# Fitting an antibody to a DUF6894 domain

The surface that this antibody covers combines hydrophobic side chains with many acidic ones. It spans one face of a helix, the neighboring strands and a negatively charged loop. It belongs to the target, a DUF6894 domain-containing protein from Sphingomonadales.

Target sequence: MNRYFLHLHECGTVIEDAEGVEYASLAEAREFAVASARDVMAGEVLEGRLCLDCHIVITDDGATELARVNFRDALVVRGR

The binder is an antibody Fv, made of a heavy variable domain (VH) and a light variable domain (VL).

Starting design: VH: EVQLQQSGTVLARPGASVKMSCEASGYIYERIYMHWLKKRPGQGLEWIGTINLGSGWDSYNQRFKGKAKLTAVTSTSTAYMELSSLTNEDSAVYYCTRNDLPLPFLSAFKYWGQGTTLTVSS VL: DIQMTQTTSSLSASLGDRVTISCRASQDFILVWTWYQQKPDGTVKLLIYYVSNLLSGVPSRFSGSGSGTDYSLTISNLEQEDVANYFCQQRYGYYFTFGGGTKLEIK

The two are predicted to dock like this:
């Protein structure tokens, strides 16, 4: 098990994850980050807005960037 | 660390209105949703509604539309709930709770107030 | 609307036991599923979010699992401090629903 930290980057603002989550692999942490991105976007949609330029940065406890999840890549958008 | 302090016990008469408060302390992120819950003896918790402390956007359980009104004052980090046209069914303990981003947390109520007891009696 | 059922309202167990608290939703849904502990003094603590993710600072003897409509909280190696009311919560759209709770006691 490893501890991963999911930091939200929202239009120039960084909201740091002080808690972290434990997963056996980066792949599992990335799946959780995708779910987190979708949850944030669901809340935005209810307020009548959506920022696709946001992303989540996954780090270890030494602040080393391990992965990124772009909000745009967490959705399939249709009906352009 | 975040702490939620709710206003004190309220005694009210049927037909009246009451406004209770929930003040957040500690550092506050811009994307903070405050949720209000109702707890009656022998029953599970009921979600009343949610307010975004930054924008003032609010959303309600259909069962509480017209009964509850949520507001917030961002400068004091305080959320308010007003309950109107009180009946005995409104007698309960009311909790405020909030999420902590960036976890998928509209459903994860990490910080809880101590509860406000409302008693409606003739 | 979705209803949450915790059919066991109270449990009595011994120190060191493994206990499982169950929660069932009335409809199958891809859900954000959460467990809370409410101590006798009324304080409420988040234990597990997103089915199985343990909040930092929660002892590893707590675990969550489940799928579809059936979810459970397991406490292994039960300790005296685990005396509490345990309740589940889920979201359907932007409605939050809660189970009625299971009160855990040490005999």
């Amino acid at each position: 098990m490893n501890r991963y930290f999911l930091h939200l980057h929202e239009c120039g603002t960084v909201i740091e994850d002080a808690e972290g989550v434990e997963y056996a692999s980066l792949a599992e942490a990335r799946e959780f980050a995708v779910a987190s991105a979708r949850d944030v976007m669901a809340g935005e949609v209810l307020e009548g807005r959506l920022c696709l330029d946001c992303h989540i940065v996954i780090t270890d406890d030494g602040a080393t960037e391990l992965a990124r999840v772009n909000f745009r890549d967490a959705l399939v958008v249709r009906g352009r | 660390e975040v702490q939620l302090q709710q206003s004190g016990t309220v005694l009210a008469r049927p037909g009246a209105s009451v406004k209770m408060s929930c003040e957040a302390s500690g550092y506050i992120y811009e994307r903070i949703y405050m949720h209000w819950l109702k707890k009656r003896p022998g029953q599970g918790l009921e979600w009343i509604g949610t307010i975004n402390l930054g924008s003032g956007w609010d959303s309600y359980n259909q069962r509480f539309k017209g009964k509850a009104k949520l507001t917030a004052v961002t400068s004091t980090s305080t959320a308010y709930m007003e309950l109107s046209s009180l009946t005995n069914e409104d007698s309960a303990v009311y909790y405020c709770t909030r999420n902590d981003l960036p976890l998928p947390f509209l459903s994860a109520f990490k910080y809880w107030g101590q509860g406000t007891t409302l008693t409606v009696s003739s | 609307d979705i209803q949450m059922t915790q059919t066991t309202s109270s449990l009595s167990a011994s120190l060191g036991d493994r206990v499982t608290i169950s929660c069932r939703a009335s409809q199958d849904f891809i859900l954000v599923w959460t467990w809370y502990q409410q101590k006798p003094d009324g304080t409420v603590k988040l234990l597990i979010y997103y089915v199985s993710n343990l909040l930092s600072g929660v002892p590893s003897r707590f675990s969550g699992s489940g799928s579809g409509t059936d979810y459970s909280l397991t406490i292994s190696n039960l300790e005296q401090e685990d005396v509490a009311n345990y309740f589940c919560q889920q979201r359907y759209g932007y409605y939050f629903t809660f189970g009625g709770g299971t009160k855990l006691e040490i005999k």

All structures and binding effects described here are inferred by computation, and none has been measured. Residues are numbered sequentially along each chain, with no antibody numbering scheme. Each round mutates the incumbent, the best design so far, and only a variant predicted to bind better replaces it.

## The VH side of the interface

Round 1 changes VH Lys110 to Glu, which at first pass seems to hurt predicted binding. The lysine, in CDR-H3, forms a salt bridge with target Glu19, whereas the variant cannot be placed reliably on the target. Reversing the charge plausibly sets one carboxylate against another.

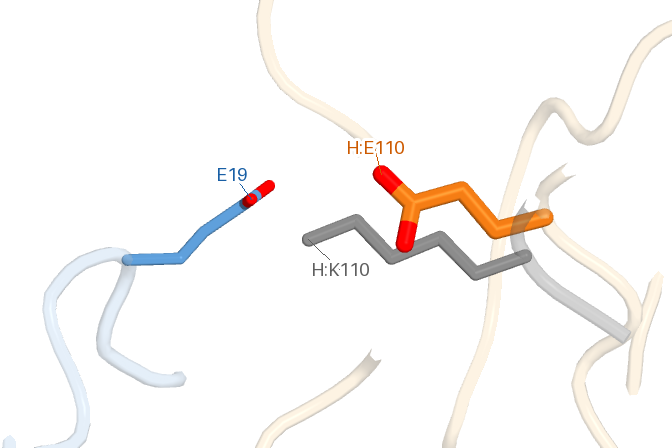
VH Lys110 to Glu beside target Glu19, with the old side chain gray, the new one orange and the target blue. Only one of the repeated predictions is pictured each time, with dashes for its possible hydrogen bonds; the text counts only contacts that most of the models share.

In round 2, VH Tyr33 to Trp makes the antibody a worse binder in the model. The tyrosine, in CDR-H1, hydrogen-bonds to Glu47 on the target helix. Tryptophan is bulkier and lacks the hydroxyl, and either difference could matter, but no dependable complex emerges to settle the question.

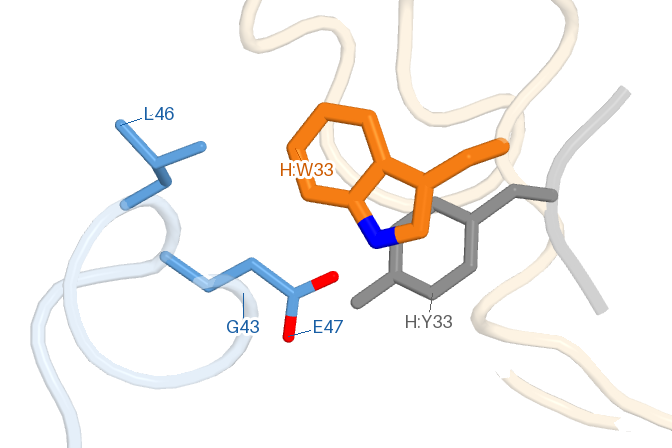
VH Tyr33 to Trp, with target Gly43, Leu46 and Glu47.

Round 3 evaluates VH Leu103 to Phe, and the computed verdict is neutral. Leucine in this CDR-H3 position rests against target Phe32, while phenylalanine reaches target Leu6, Ser36 and Ile56. Some packing is added elsewhere, but VH Trp57 loses its hydrogen bond to the backbone of target Leu46. Gains and losses appear to cancel, and leucine stays.

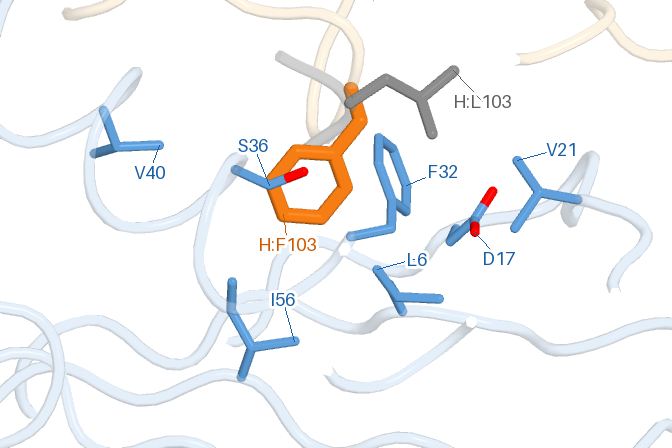
VH Leu103 to Phe among target residues including Leu6, Phe32, Ser36 and Ile56.

Round 4 takes VH Arg31 to Gln. Put simply, the binder is expected to hold less tightly. The CDR-H1 arginine forms salt bridges with target Glu10 and Glu44, despite the like charge of target Arg49 nearby. Neutral glutamine cannot make such bridges, although its uncertain placement leaves open whether that is the whole explanation.

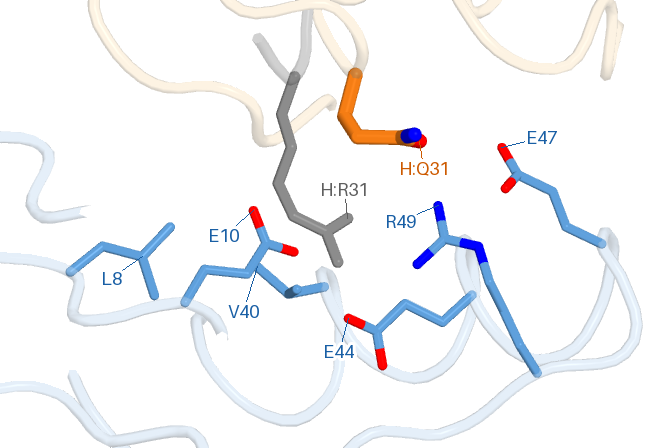
VH Arg31 to Gln, with nearby target residues including Glu10, Glu44 and Arg49.

## Around the hydrophobic patch

After VL Asn53 to Trp in round 5, predicted binding is tentatively unchanged. This CDR-L2 position trades a hydrogen bond with target Tyr23 for packing against target Glu31, Phe32 and Ala35. The antibody shifts, gaining CDR-H3 contacts but losing the bond from VH Trp57 to the target backbone. The larger side chain brings no evident net benefit and is not kept.

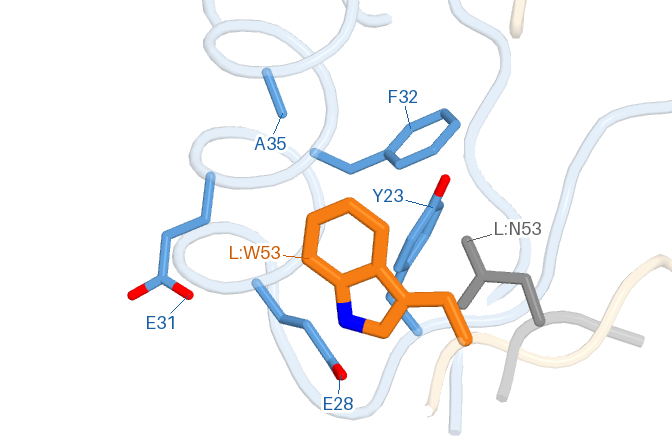
VL Asn53 to Trp, with target Tyr23, Glu28, Glu31, Phe32 and Ala35.

Were the binder to adopt the round 6 mutation, VH Leu101 to Tyr, the expected result would be about the same binding. The CDR-H3 leucine only grazes target Ile15. Tyrosine lies against target Leu6, Leu8 and Val40 and hydrogen-bonds to the backbone of that Leu6. These richer contacts do not explain the neutral outcome, and the incumbent stands.

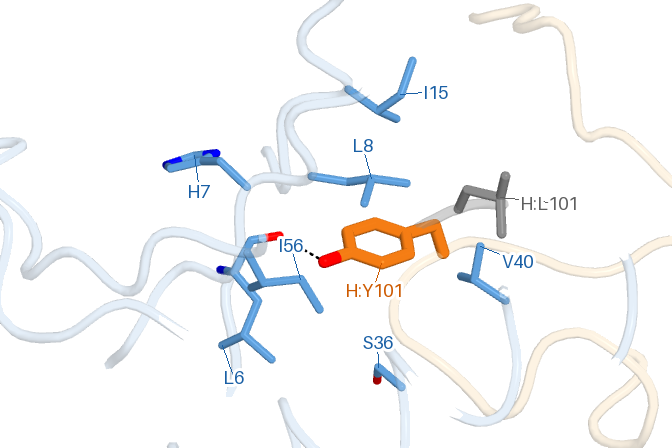
VH Leu101 to Tyr among target residues including Leu6, Leu8, Ile15 and Val40.

## CDR-H1 and the target helix

Round 7 pairs VH Arg31 to Ile with VH Asn52 to Arg, and on a first reading the pair seems to weaken modelled binding. It removes the side chain that bridges target Glu10 and Glu44, along with the CDR-H2 amide that hydrogen-bonds to target Glu47. No trustworthy arrangement is found, and the cost cannot be assigned to either mutation.

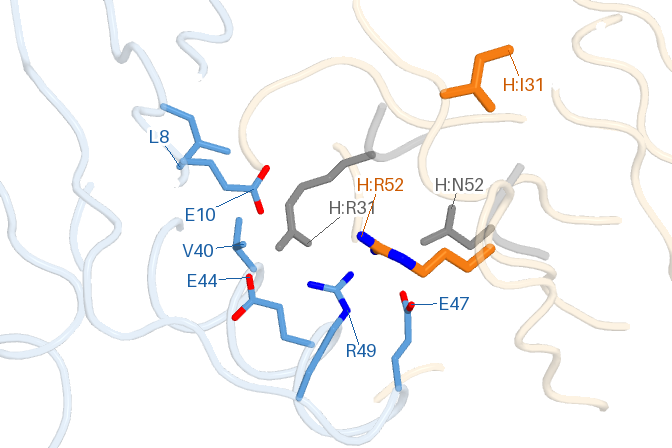
VH Arg31 to Ile and VH Asn52 to Arg, laid onto the incumbent's pose near target Glu10, Glu44, Glu47 and Arg49.

In round 8, VH Arg31 to Thr with VL Tyr94 to His leaves the antibody binding much as before, by prediction. Threonine makes no lasting target contact, while the CDR-L3 histidine keeps the contact with target Leu46 and adds target Gly43. The antibody moves, so that VL Ser56 hydrogen-bonds to target Glu19 and the CDR-H3 backbone releases target Asp39. The pair is not kept, but it shows that losing VH Arg31 is tolerable in at least one setting.

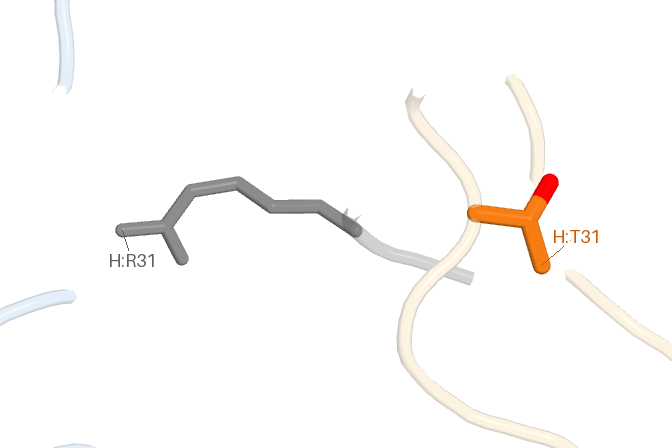
VH Arg31 to Thr, with the old binder laid onto the new pose and no target residue close enough to draw.

Round 9 tests VH Tyr33 to Arg together with VH Leu103 to Val, and the prediction is favorable. Arginine turns the hydrogen bond with target Glu47 into a salt bridge, and also touches target Gly43 and bonds to its backbone. Valine meets target Leu6 and Leu8, where leucine met target Phe32.

The antibody resettles, bringing VH Leu101 against target Ile15 and VH Pro104 against target Asp17 and Val21, while the backbones of VH Phe105 and Leu106 let go of target Asp39. A positive charge should suit this acidic helix, but neither mutation is tested alone. Both enter the new incumbent.

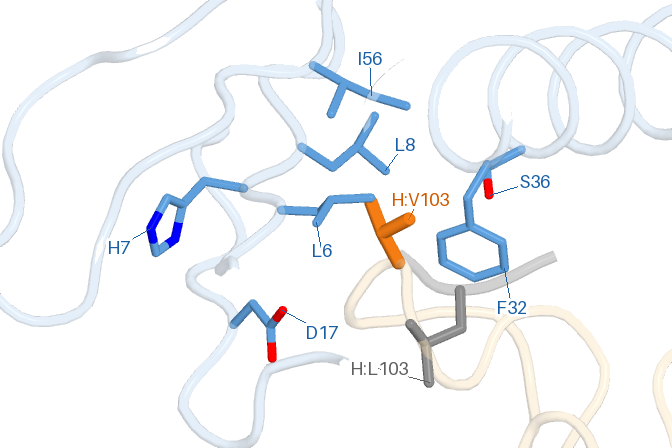
VH Leu103 to Val among target residues including Leu6, Leu8 and Phe32.

## The VL side of the interface

Round 10 changes VL Arg91 to Gln. In plain terms, the modelled grip loosens. The CDR-L3 arginine forms a salt bridge with target Asp39, and the variant has no well-defined position on the target. Glutamine can still donate hydrogen bonds, so charge or reach is probably what it lacks.

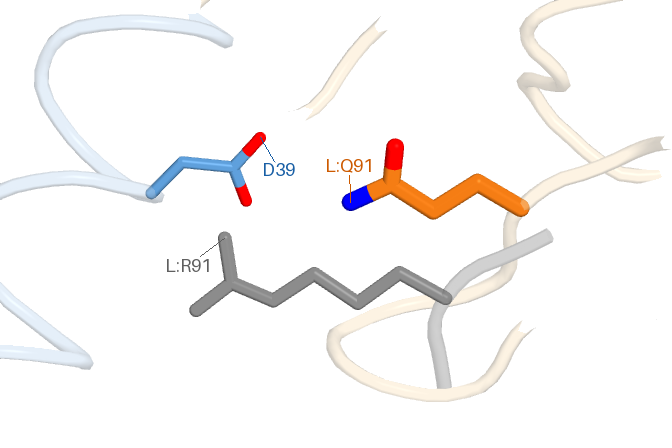
VL Arg91 to Gln beside target Asp39.

Following VL Tyr50 to Met and VL Ser56 to Arg in round 11, computed binding appears unchanged. Both sit in CDR-L2. Methionine keeps the packing against target Phe32 and exchanges target Tyr23 for Val21. Arginine retains the backbone hydrogen bond to target Glu19 but replaces serine's side-chain bond with one to the backbone of target Ala18. These look like even trades, and neither is carried forward.

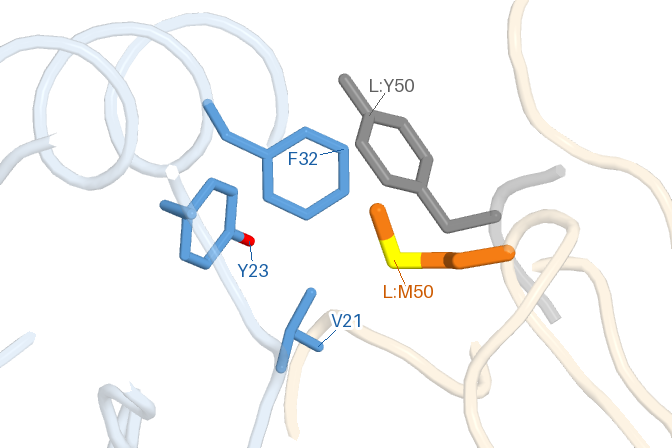
VL Tyr50 to Met, with target Val21, Tyr23 and Phe32.

## CDR-H3 and the end of the helix

With VH Leu101 to Asp, the mutation of round 12, the predicted result would be weaker binding. Leucine now sits against target Ile15, whereas aspartate finds no steady partner, and VH Arg33, Val103 and Pro104 each lose some packing. Since tyrosine is tolerated here in the starting design, the likely trouble is a short, charged side chain facing a hydrophobic surface.

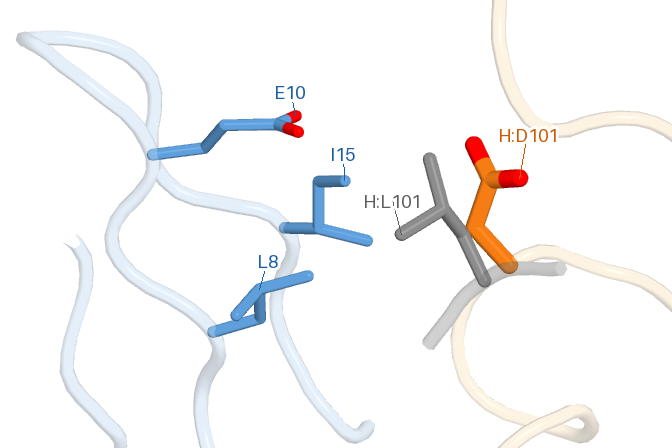
VH Leu101 to Asp, with target Leu8, Glu10 and Ile15.

Round 13 takes VH Asn52 to Glu, which at first sight seems to harm predicted binding. Asparagine lies against target Glu47 and hydrogen-bonds to it. The variant yields no reliable complex, perhaps because a longer, negative side chain both crowds and repels that glutamate.

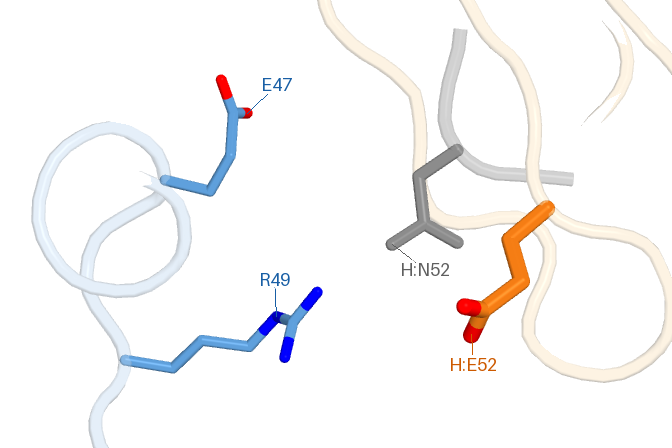
VH Asn52 to Glu, with target Glu47 and Arg49.

In round 14, VH Arg33 to Ser with VH Pro102 to Glu gives a poorer binder in the model. Serine cannot reproduce the salt bridge to target Glu47, and glutamate puts a negative charge where the CDR-H3 proline touches target Asp17. Either could be responsible, and the variant's placement is unresolved.

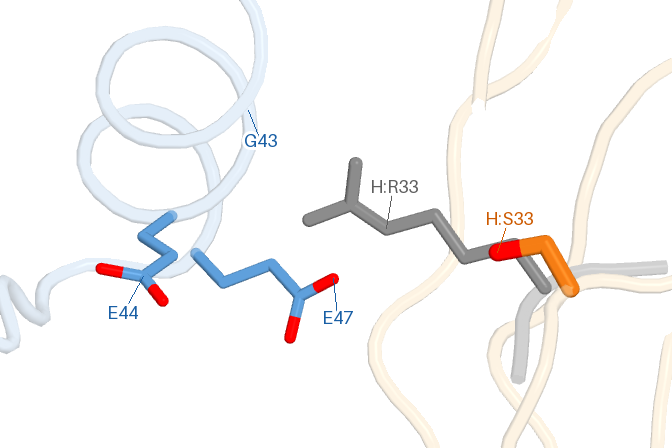
VH Arg33 to Ser, laid onto the incumbent's pose beside target Gly43, Glu44 and Glu47.

## The flanks of the site

Round 15 assesses VH Ser55 to His with VL Tyr49 to Gln, and the computed call is unfavorable. The CDR-H2 serine only brushes target Glu47, while the framework tyrosine hydrogen-bonds to the backbone of target Gly20. Losing that bond or adding histidine's bulk might be costly, but there is no credible structure to distinguish them.

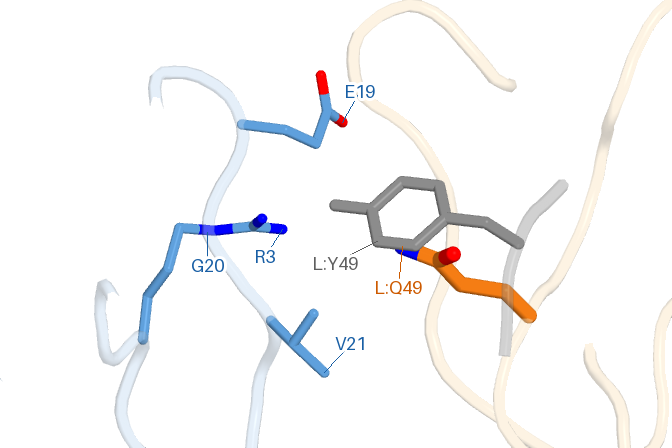
VL Tyr49 to Gln, with target Arg3, Glu19, Gly20 and Val21.

Round 16 combines VH Arg33 to His with VL Tyr94 to Ile. Simply stated, the binder is predicted to hold far less tightly. In the incumbent both residues touch target Gly43, with the arginine also bridging to target Glu47 and the tyrosine covering target Leu46. No convincing complex remains. Disturbing neighboring holds on the helix at once may explain the size of the loss.

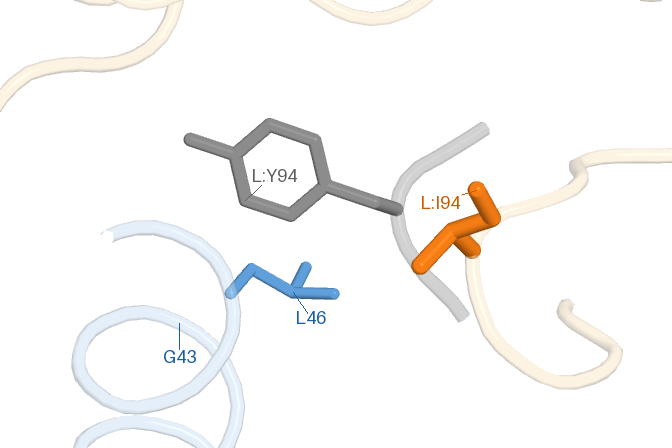
VL Tyr94 to Ile, with target Gly43 and Leu46.

After VH Pro102 to Gln in round 17, predicted binding is tentatively improved. Glutamine preserves the contact with target Asp17 and adds a hydrogen bond to the backbone of target Ala18, which proline cannot donate. This apparently outweighs some lost packing at VH Arg33 and Val103 and the loss of the salt bridge from VH Lys110 to target Glu19. The result suggests that round 1 reflects repulsion more than a missing bridge. VH Gln102 joins the incumbent.

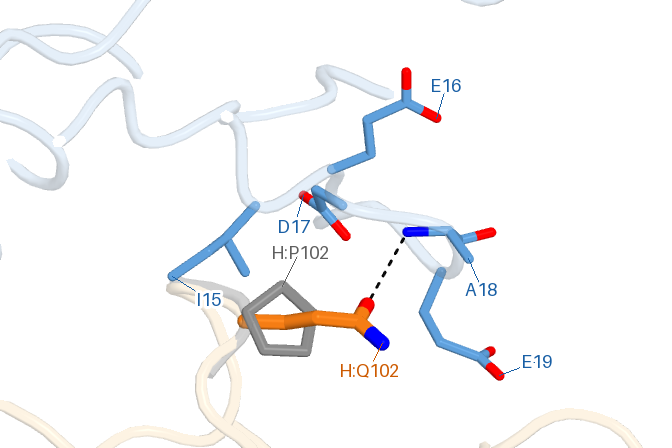
VH Pro102 to Gln beside the target stretch from Ile15 to Glu19.

Were the binder to take on VH Glu30 to Arg, as in round 18, the expected result would be stronger binding. The CDR-H1 glutamate forms a salt bridge with target Arg49. Arginine instead bridges to target Glu10 and Glu44 while still lying against target Arg49, so the surrounding acids seem to outweigh that like charge. VH Arg31 also gains packing against target Glu44, as does VL Tyr94 against target Gly43. The mutation is kept.

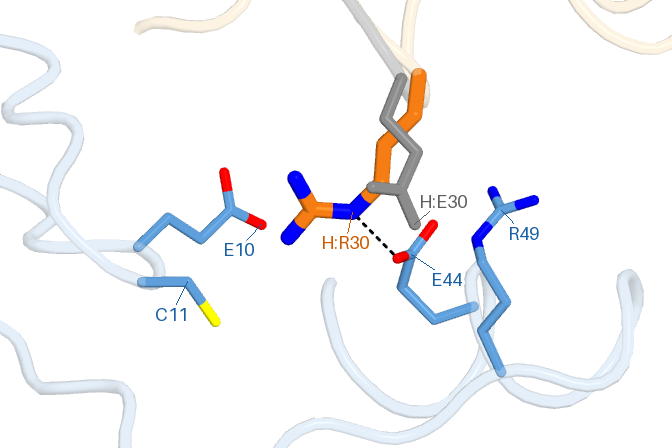
VH Glu30 to Arg, with target Glu10, Cys11, Glu44 and Arg49.

## The whole interface

The best design overall is the incumbent after round 18. It carries VH Glu30 to Arg, Tyr33 to Arg, Pro102 to Gln and Leu103 to Val, with VL unchanged. It is predicted to bind far better than the starting design, and its interface is modelled with confidence.

Final design: VH: EVQLQQSGTVLARPGASVKMSCEASGYIYRRIRMHWLKKRPGQGLEWIGTINLGSGWDSYNQRFKGKAKLTAVTSTSTAYMELSSLTNEDSAVYYCTRNDLQVPFLSAFKYWGQGTTLTVSS VL: DIQMTQTTSSLSASLGDRVTISCRASQDFILVWTWYQQKPDGTVKLLIYYVSNLLSGVPSRFSGSGSGTDYSLTISNLEQEDVANYFCQQRYGYYFTFGGGTKLEIK

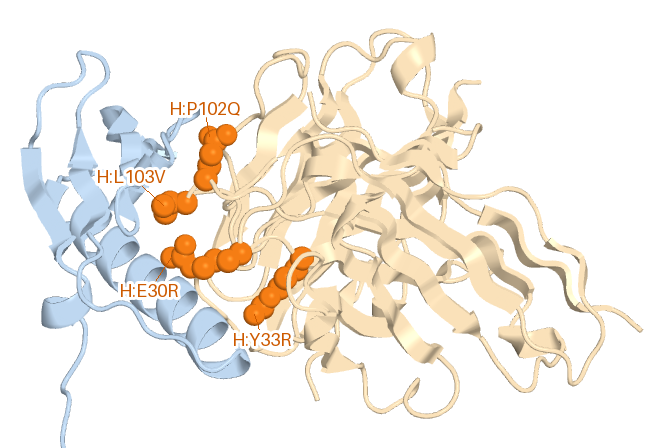
The final complex, with the target pale blue, the binder pale orange and the side chains that differ from the start as orange spheres.

The predictions favor long, positive side chains facing the target's acids: VH Arg30 and Arg31 around target Glu10 and Glu44, VH Arg33 at target Glu47, and VL Arg91 at target Asp39. The evidence for VH Arg33 comes only from paired mutations, and VH Arg31 is replaceable in one pairing. Neutral amides are favored at VH 52, which bonds to target Glu47, and at VH 102, which bonds to the backbone of target Ala18.

Nonpolar packing completes the interface. VH Leu101 meets target Ile15, VH Val103 meets target Leu6 and Phe32, and VL Tyr50 shares that phenylalanine. These positions appear to accept other largely hydrophobic side chains, although extra bulk at the VH pair earns nothing. Aromatic VH Trp57 and VL Tyr94 cover target Leu46, and VL Tyr49 holds the backbone of the acidic loop.

The predictions argue against acids at VH 52, 101 and 110, tryptophan at VH 33, and glutamine at VH 31 or VL 91. They argue most strongly against combining histidine at VH 33 with isoleucine at VL 94, where the two domains meet on the target helix.